User: The target is RNA polymerase subunit sigma-24 from the PVC group: MCEPSDIELMGQTRAGNEESFAILIRRHQAPLLNFFRRLGAHSDAEDLVQEVFVRLYRYRDRYAPSAKFTTFLYTLARHAWADRCRKSERRERIEERVRTEGPGADDGAWGRTAASLDAQQALGRLPEKLRVVLVMSLYQGLRYDEIADVLGIPQGTVKSRVFLALQRLREVYRDQP

The starting design is a 75-residue minibinder: DDFDEEAGLFMFLLLRAFKQWVEEGDEDDLEPMEELLIDLFAPFFRALYGSDGEEEMQAFLARLRAGFERILRSR

The predicted pose of the binder on its target:
């Protein structure tokens, strides 16, 4: 009841109150970290979270108080993720596929003790557009209209992508030994 | 009980997605979504209940169907 809203904290941050920004960081850093990890970030997930907050502070005057804070925050997160995946800046590294796949090194022994059935690995096998929508819905708890706003797509497209993501997830689990 | 919290959370989130689909979706879409949920949950039931997994899954599905029938009839 006494906790200030995100909108209030952003207004105070715009007015120069750095403690209010620190509260926003503490409140949102764990959900953002989970978002990036579920999308496939590994060692750079924390750097991506930091990038989001740098952008949040840099663009604080562009936040409209009538807009939902979570929509603004995840729009910045989506952009940070897209920049990481940037098409025109393709790196010509010799990448060992083994190092860049999901859990990686010890995935050969899963299954018997983990009832998760390697959910993170399954998410990593989804096409990116489907993975983003599913992660926002399942792990971030965003409503379909909120996801639509973040991604700039129709709400019906969000719904159909959730369905397609679940179909692909089923195929991933069917193909597991 | 060594149930993997990650697996439990994932199953709960899948149920929430299914419930949201039932609440916001077209009745024609319910059976395809139910089939997906069944297929996604079957490995979890086998991991949790071993040889009893099929029976436990069928009991779960019966409760789920009964719950959704009540929701649909209350509209």
């Amino acid at each position: 009841m006494c906790e200030p809203s995100d909108i209030e904290l952003m207004g105070q941050t715009r007015a120069g109150n750095e403690e209010s920004f620190a509260i926003l960081i503490r409140r949102h850093q764990a959900p953002l970290l989970n978002f990036f990890r579920r999308l496939g970030a590994h060692s750079d997930a924390e750097d991506l979270v930091q990038e989001v907050f740098v952008r949040l502070y840099r663009y604080r005057d562009r936040y409209a108080p009538s807009a939902k804070f979570t929509t603004f925050l995840y729009t910045l997160a989506r952009h940070a993720w897209a920049d990481r995946c940037r098409k025109s800046e393709r790196r010509e590294r010799i990448e060992e596929r083994v190092r860049t796949e999901g859990p990686g090194a010890d995935d050969g022994a899963w299954g018997r003790t983990a009832a998760s059935l390697d959910a993170q690995q399954a998410l990593g096998r989804l096409p990116e557009k489907l993975r983003v929508v599913l992660v926002m819905s399942l792990y971030q708890g965003l409503r379909y209209d909120e996801i639509a706003d973040v991604l700039g797509i129709p709400q019906g497209t969000v719904k159909s992508r959730v369905f397609l993501a679940l179909q692909r997830l089923r195929e991933v689990y069917r193909d597991q030994p | 009980d060594d149930f993997d919290e990650e697996a439990g959370l994932f199953m709960f989130l899948l149920l929430r997605a299914f419930k949201q689909w039932v609440e916001e979706g077209d009745e024609d879409d319910l059976e395809p979504m139910e089939e997906l949920l069944i297929d996604l949950f079957a490995p979890f039931f086998r991991a949790l209940y071993g040889s009893d997994g099929e029976e436990e899954m069928q009991a779960f599905l019966a409760r789920l169907r009964a719950g959704f029938e009540r929701i649909l009839r209350s509209r």

How does it sit on the target?

Model: It has no reliable placement, so its contacts cannot be named. All structures and outcomes here, including any statement about binding, come from computation rather than experiment. Each step mutates the incumbent, the best design so far, and is compared with it.

User: The first step makes D4E and E24R in the binder. What happens?

Model: Both lie in helix 1, with no known partners. One lengthens an acid and the other reverses a charge. The variant comes out behind in the prediction, so the starting design stays. Neither is placed reliably, leaving no contacts to explain the difference.

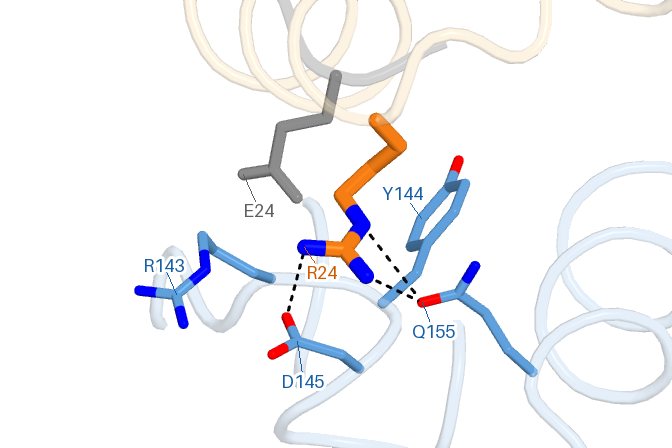
E24R near target R143, Y144, D145 and Q155, with the old binder laid onto the new pose, the old side chain gray, the new one orange and target residues blue. Dashes in these pictures mark polar contacts in a single prediction; the text goes by what most predictions agree on, which may be fewer bonds.

User: What about L13I, L14W and Q20L?

Model: These helix 1 positions also lack assignable contacts. The mutations reshape one leucine, swap another for a large ring and replace an amide with a hydrocarbon. In the prediction the trio comes out behind and is dropped. Placement is still uncertain, as is the cause.

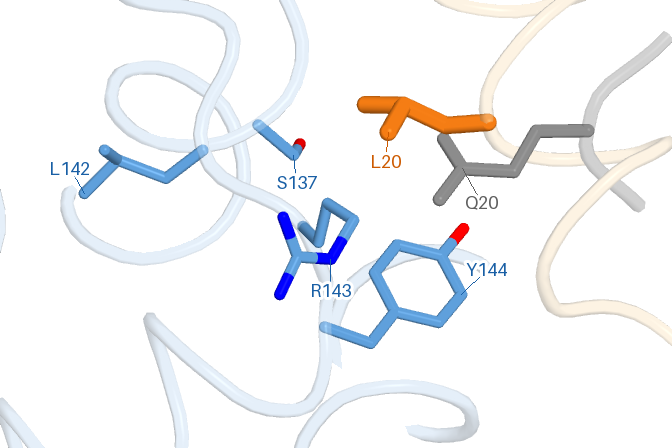
Q20L beside target S137, L142, R143 and Y144.

User: And A17E alone?

Model: A17 is a small helix 1 residue with no established partner. With glutamate there, the design comes out far ahead in the prediction and becomes the incumbent. It now has a defined position: E17 hydrogen-bonds to target S137 and Y144 and rests against L138, Y144 and V162. The carboxylate probably anchors the helix by accepting bonds from the serine and tyrosine hydroxyls, which alanine's methyl group cannot do.

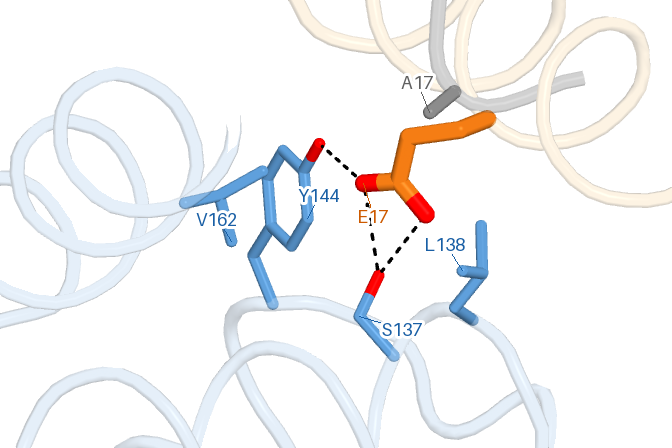
A17E among target S137, L138, Y144 and V162.

User: How do E6L, L14Q and P32K fare?

Model: E6 forms a salt bridge with target R38, L14 grazes target L138 and L166, and P32 in helix 2 leans on target F163. This set comes out far behind in the prediction and is discarded. The binder loses its defined position, perhaps because an ion pair disappears while polar groups arrive beside a hydrophobic surface.

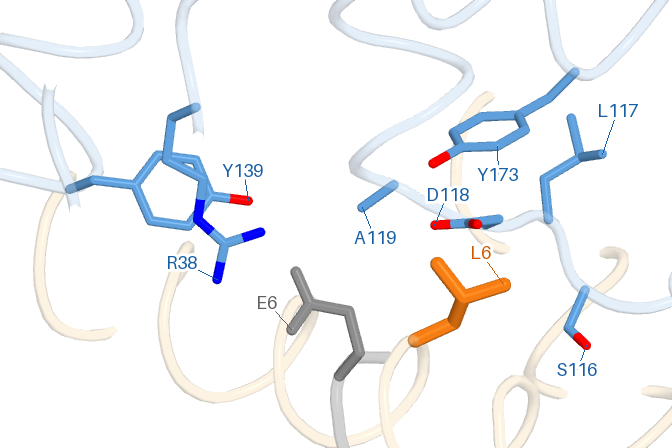
E6L, with the variant laid onto the earlier pose, near target R38, S116, A119, Y139 and Y173.

User: What do L13F, Q20N and E24D do?

Model: L13 lies against target L138 and Y139. Q20 touches target Y144 and hydrogen-bonds to its backbone. E24 pairs with target R143, though the like-charged D145 is close. The result comes out far behind in the prediction, with no dependable placement, and the incumbent stays. The shorter polar side chains may fall short of their partners, or phenylalanine may crowd its site.

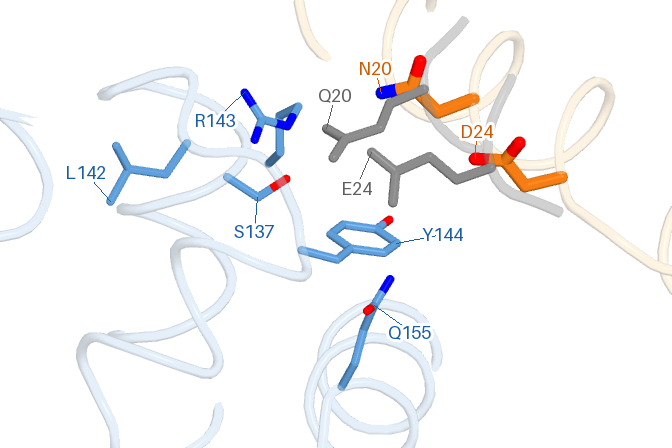
E24D and Q20N with target S137, L142, R143, Y144 and Q155.

User: And R63E?

Model: R63, in helix 3, makes no lasting contact with the target. The charge reversal comes out about level in the prediction and is not kept. E63 finds no partner either, suggesting that this position lies outside the interface.

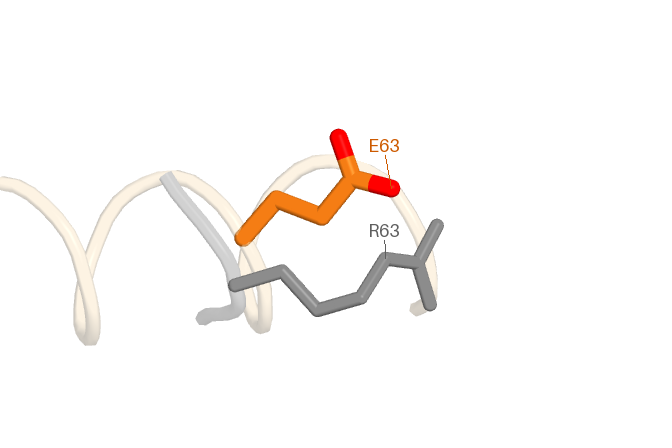
R63E, with no target residue near enough to draw.

User: What happens with R16Y, E17W and L36M?

Model: R16 hydrogen-bonds to the backbone of target L138, and E17 to target S137 and Y144. In helix 2, L36 nestles among target F163, L166, Q167 and R170. Together the mutations come out far behind in the prediction and are dropped. No clear binding arrangement remains. Replacing the anchoring carboxylate with a bulky ring is a plausible cause, but the other mutations may contribute.

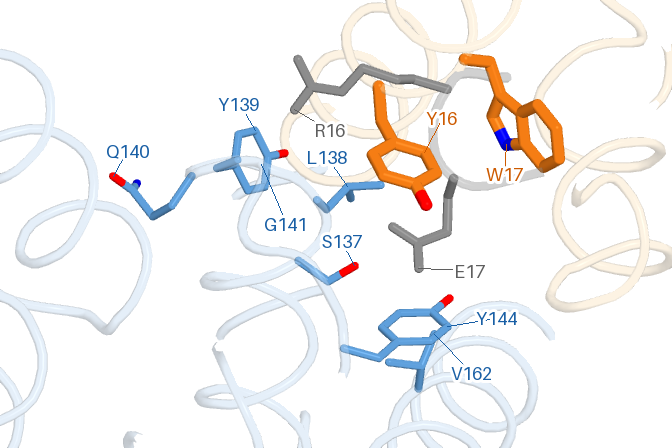
E17W and R16Y, with the variant laid onto the earlier pose, near target S137, L138, Y139, Y144 and V162.

User: How about Q20L with W21E?

Model: Q20 bonds to the backbone of target Y144, while W21 lies against target K159 and F163. The pair comes out far behind in the prediction, leaving the incumbent in place. The variant cannot be positioned reliably. Although glutamate could in principle pair with lysine, that probably does not make up for losing both an aromatic surface and a hydrogen-bonding amide.

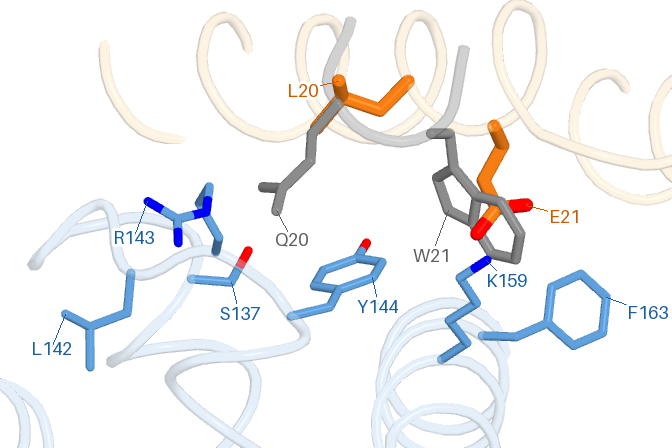
W21E and Q20L near target L142, R143, Y144, K159 and F163.

User: What about F10T, E17Q and F44R?

Model: F10 in helix 1 touches target A119, L138, L169 and Y173. E17 holds target S137 and Y144, and F44 in helix 2 meets target Y173. Here the design comes out far behind in the prediction and is set aside, its placement unresolved. Removing two rings may cost hydrophobic contact, and a neutral amide may anchor less well than a carboxylate. This step cannot separate those effects.

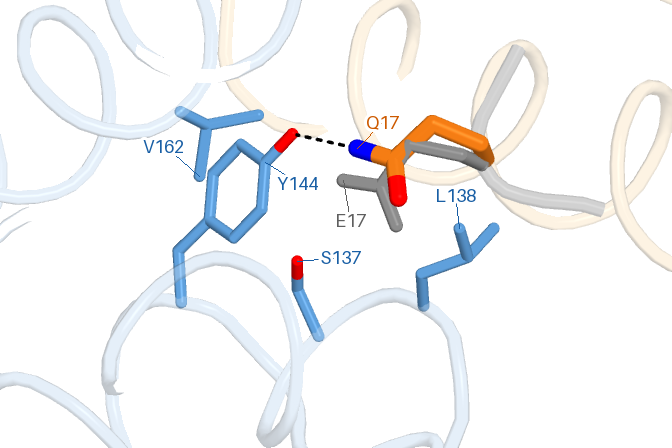
E17Q among target S137, L138, Y144 and V162.

User: And E6P, E24A and D39L?

Model: All three acids form salt bridges: E6 with target R38, E24 with target R143, and D39, in helix 2, with target R170 and R174. Without them the binder comes out far behind in the prediction, and the incumbent stands. No settled interface emerges. Lost charge pairing could be responsible, and proline may also disturb helix 1.

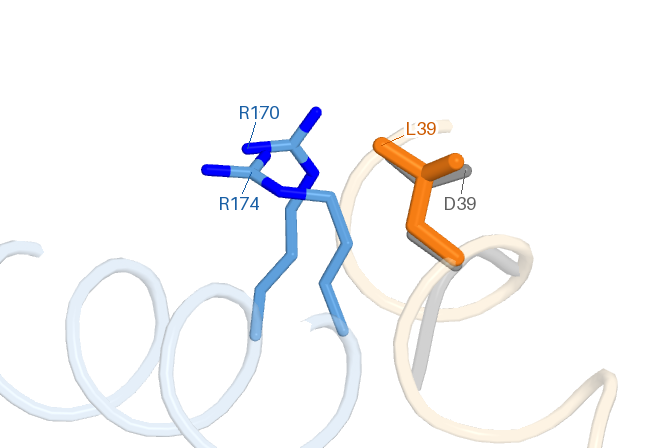
D39L beside target R170 and R174.

User: What does L48R do?

Model: L48 sits in helix 2 without a consistent target partner. In the prediction, arginine comes out roughly even with leucine, so the incumbent is unchanged. R48 gains no stable contact, which probably explains the indifference.

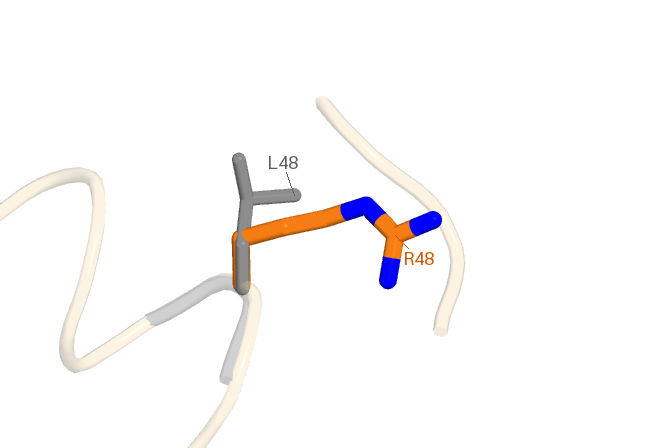
L48R, with no target residue within drawing distance.

User: What about E24S?

Model: E24 has its salt bridge to target R143 and its like-charged neighbor, target D145. Serine comes out about level in the prediction and is not adopted at this step. S24 touches target Y144 instead. The salt bridge therefore looks dispensable, perhaps because the new contact and reduced repulsion offset its loss.

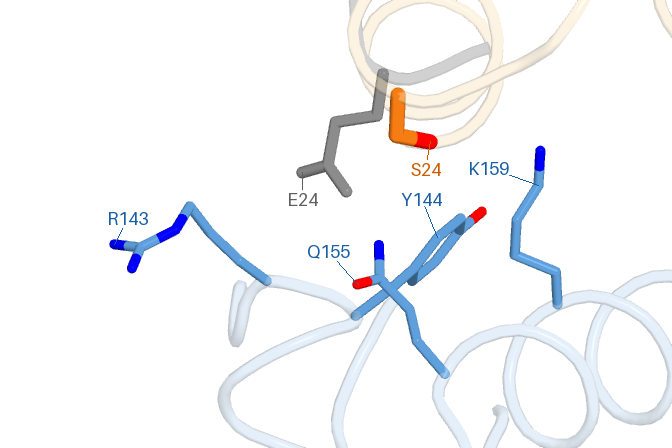
E24S near target R143, Y144, Q155 and K159.

User: And L40I?

Model: L40, in helix 2, sits against target L166, L169, R170 and Y173. The swap comes out essentially tied in the prediction, and leucine stays. I40 keeps those partners except L169, while binder L14 takes over from F10 against target L138. Similar hydrophobic coverage probably accounts for the tie.

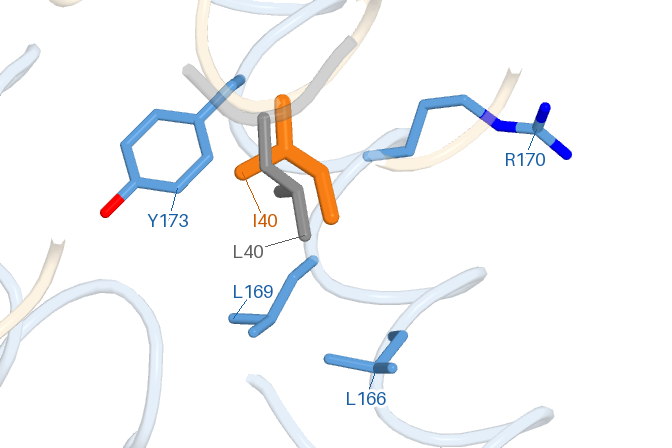
L40I among target L166, L169, R170 and Y173.

User: How do L13K and R16I fare?

Model: L13 covers target L138 and Y139, and R16 bonds to the backbone of that same L138. This variant comes out behind in the prediction and is not kept. K13 still reaches both partners, but I16 has none. Binder F10 also loses target L138, and binder D29 loses a salt bridge to target K159. These losses may explain the setback, as may placing a charge on a hydrophobic patch.

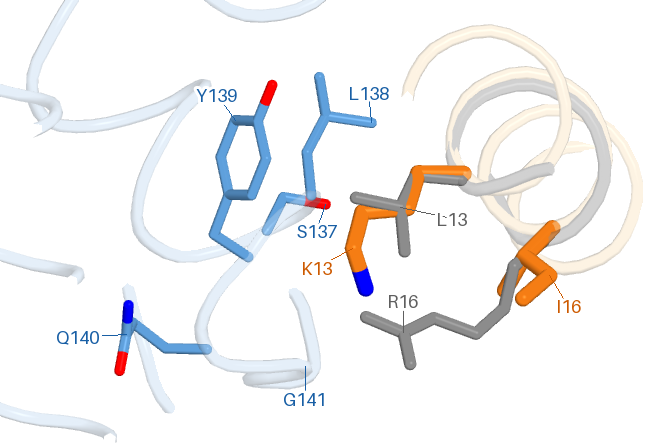
L13K and R16I beside target S137, L138, Y139, Q140 and G141.

User: What happens with E6F, L36V and F44Y?

Model: E6 pairs with target R38, L36 fits among target F163, L166, Q167 and R170, and F44 contacts target Y173. The combination comes out far behind in the prediction and is discarded. Its placement is too uncertain to read contacts from. Valine is shorter than leucine and less suited to helices, but the lost salt bridge or added hydroxyl could also matter.

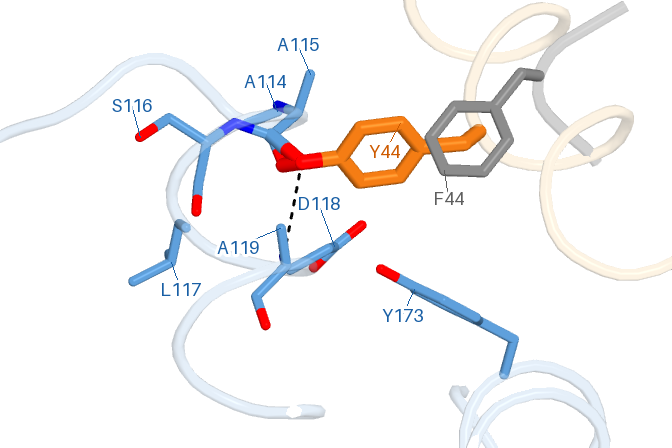
F44Y near target S116, L117, D118, A119 and Y173.

User: What about E34A, D39E and L48R?

Model: All are in helix 2. E34 and L48 have no regular partners, while D39 bridges to target R170 and R174. In the prediction this design comes out far ahead, and all three mutations enter the incumbent. A34 has no steady partner, E39 keeps only the R170 bridge, and R48 just brushes target T113.

Elsewhere, binder E17 gains a hydrogen bond to the backbone of target L138, binder E24 bonds through its own backbone to target K159, and binder L37 meets target L166. Binder E6 loses target R38, and F10 loses target A119 and L138. The binder may be settling into a better fit. No single mutation can take the credit, though L48R alone made little difference earlier.

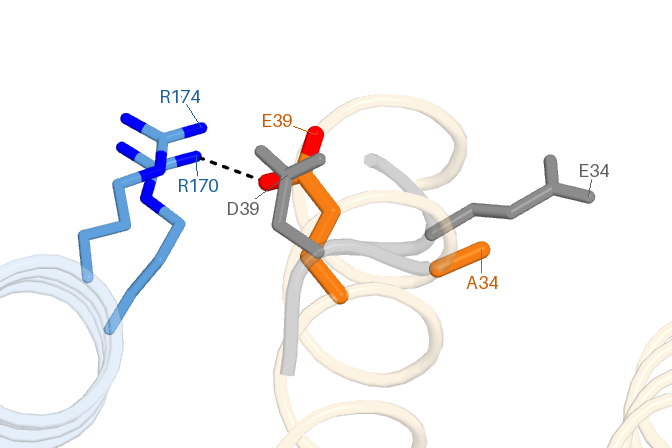
D39E and E34A, shown with target R170 and R174.

User: And E17D, Q20R and E23D?

Model: E17 bonds to target S137, Y144 and the L138 backbone. Q20 rests on target R143 and Y144, and E23, also in helix 1, skims that arginine. The variant comes out far behind in the prediction, lacks a reliable placement and is dropped. Aspartate may be too short for the hydrogen-bond network, and R20 may repel target R143.

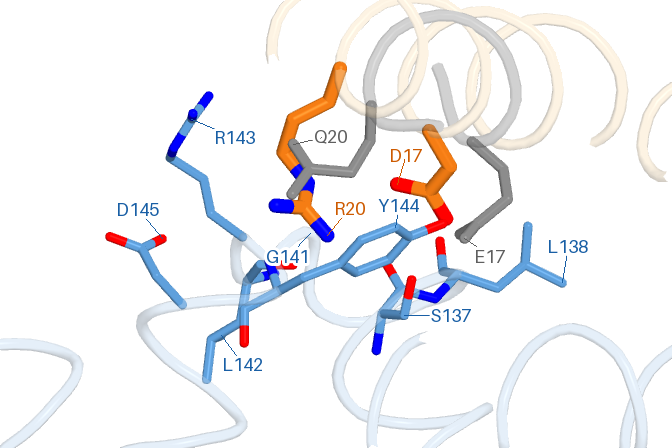
E17D and Q20R, with the variant laid onto the earlier pose, near target S137, L138, R143 and Y144.

User: How about E24S with F44W?

Model: E24 now bridges to target R143, touches Y144, bonds to Q155 and, through its backbone, to K159, with target D145 still nearby. F44 only grazes target Y173. The pair comes out ahead in the prediction and joins the incumbent. S24 contacts target Y144 and K159, hydrogen-bonding to the lysine. W44 lies against target Y173, which binder L40 no longer touches. Since E24S alone was neutral, the larger ring is a likely contributor, but that comparison involved a different incumbent.

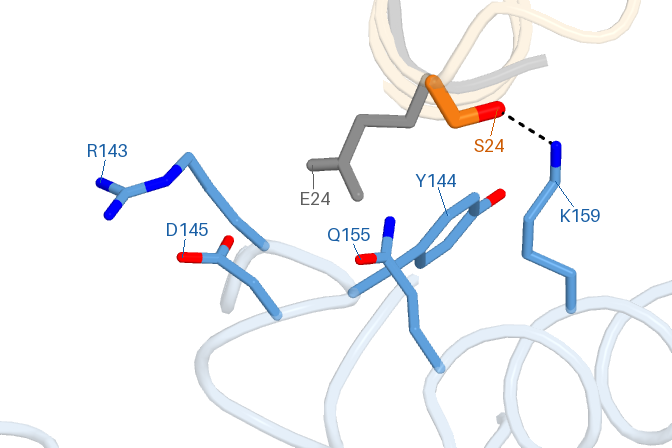
E24S near target R143, Y144, D145, Q155 and K159.

User: Which design is best overall?

Model: The one carrying A17E, E24S, E34A, D39E, F44W and L48R: DDFDEEAGLFMFLLLREFKQWVESGDEDDLEPMAELLIELFAPWFRARYGSDGEEEMQAFLARLRAGFERILRSR

It comes out far ahead of the start in the prediction, with a confidently modelled interface.

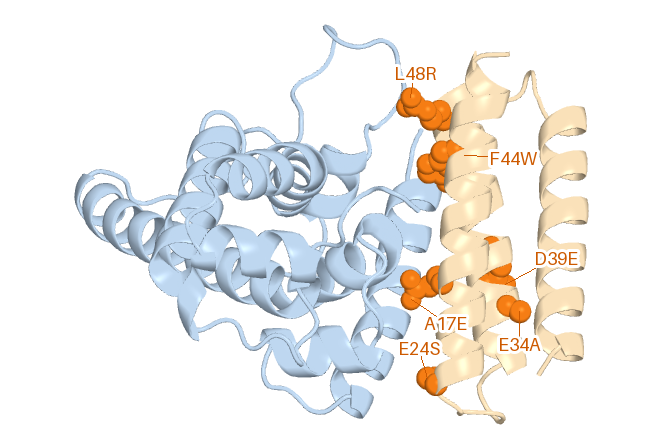
The whole final complex, with the target pale blue, the binder pale orange and side chains that differ from the start as orange spheres.

User: What does this target want from a binder?

Model: The predictions favor a polar anchor on helix 1 beside a largely hydrophobic face on helix 2. The clearest preference is glutamate at binder position 17, reaching target S137, Y144 and the L138 backbone. Around it, binder R16 and Q20 hydrogen-bond to the target's backbone, hydrophobic L13 covers target L138 and Y139, and aromatic W21 meets target Y144, K159 and F163. A small polar serine suffices at position 24.

On helix 2, nonpolar P32, M33, L36, L37 and L40 cover the target stretch from F163 to R170, with isoleucine tolerated at 40. An acid at 39 pairs with target R170, and a large aromatic at 44, flanked by P43 and A47, meets target Y173. Binder position 63 appears indifferent to a charge reversal.

The predictions disfavor combinations that shorten, neutralize or enlarge binder E17, remove the hydrogen bonds of R16 or Q20, reshape L36, or put charges at hydrophobic contact positions 13, 21, 32 and 44. Those cautions come from steps with several mutations, so each is less certain than the predicted benefit of A17E.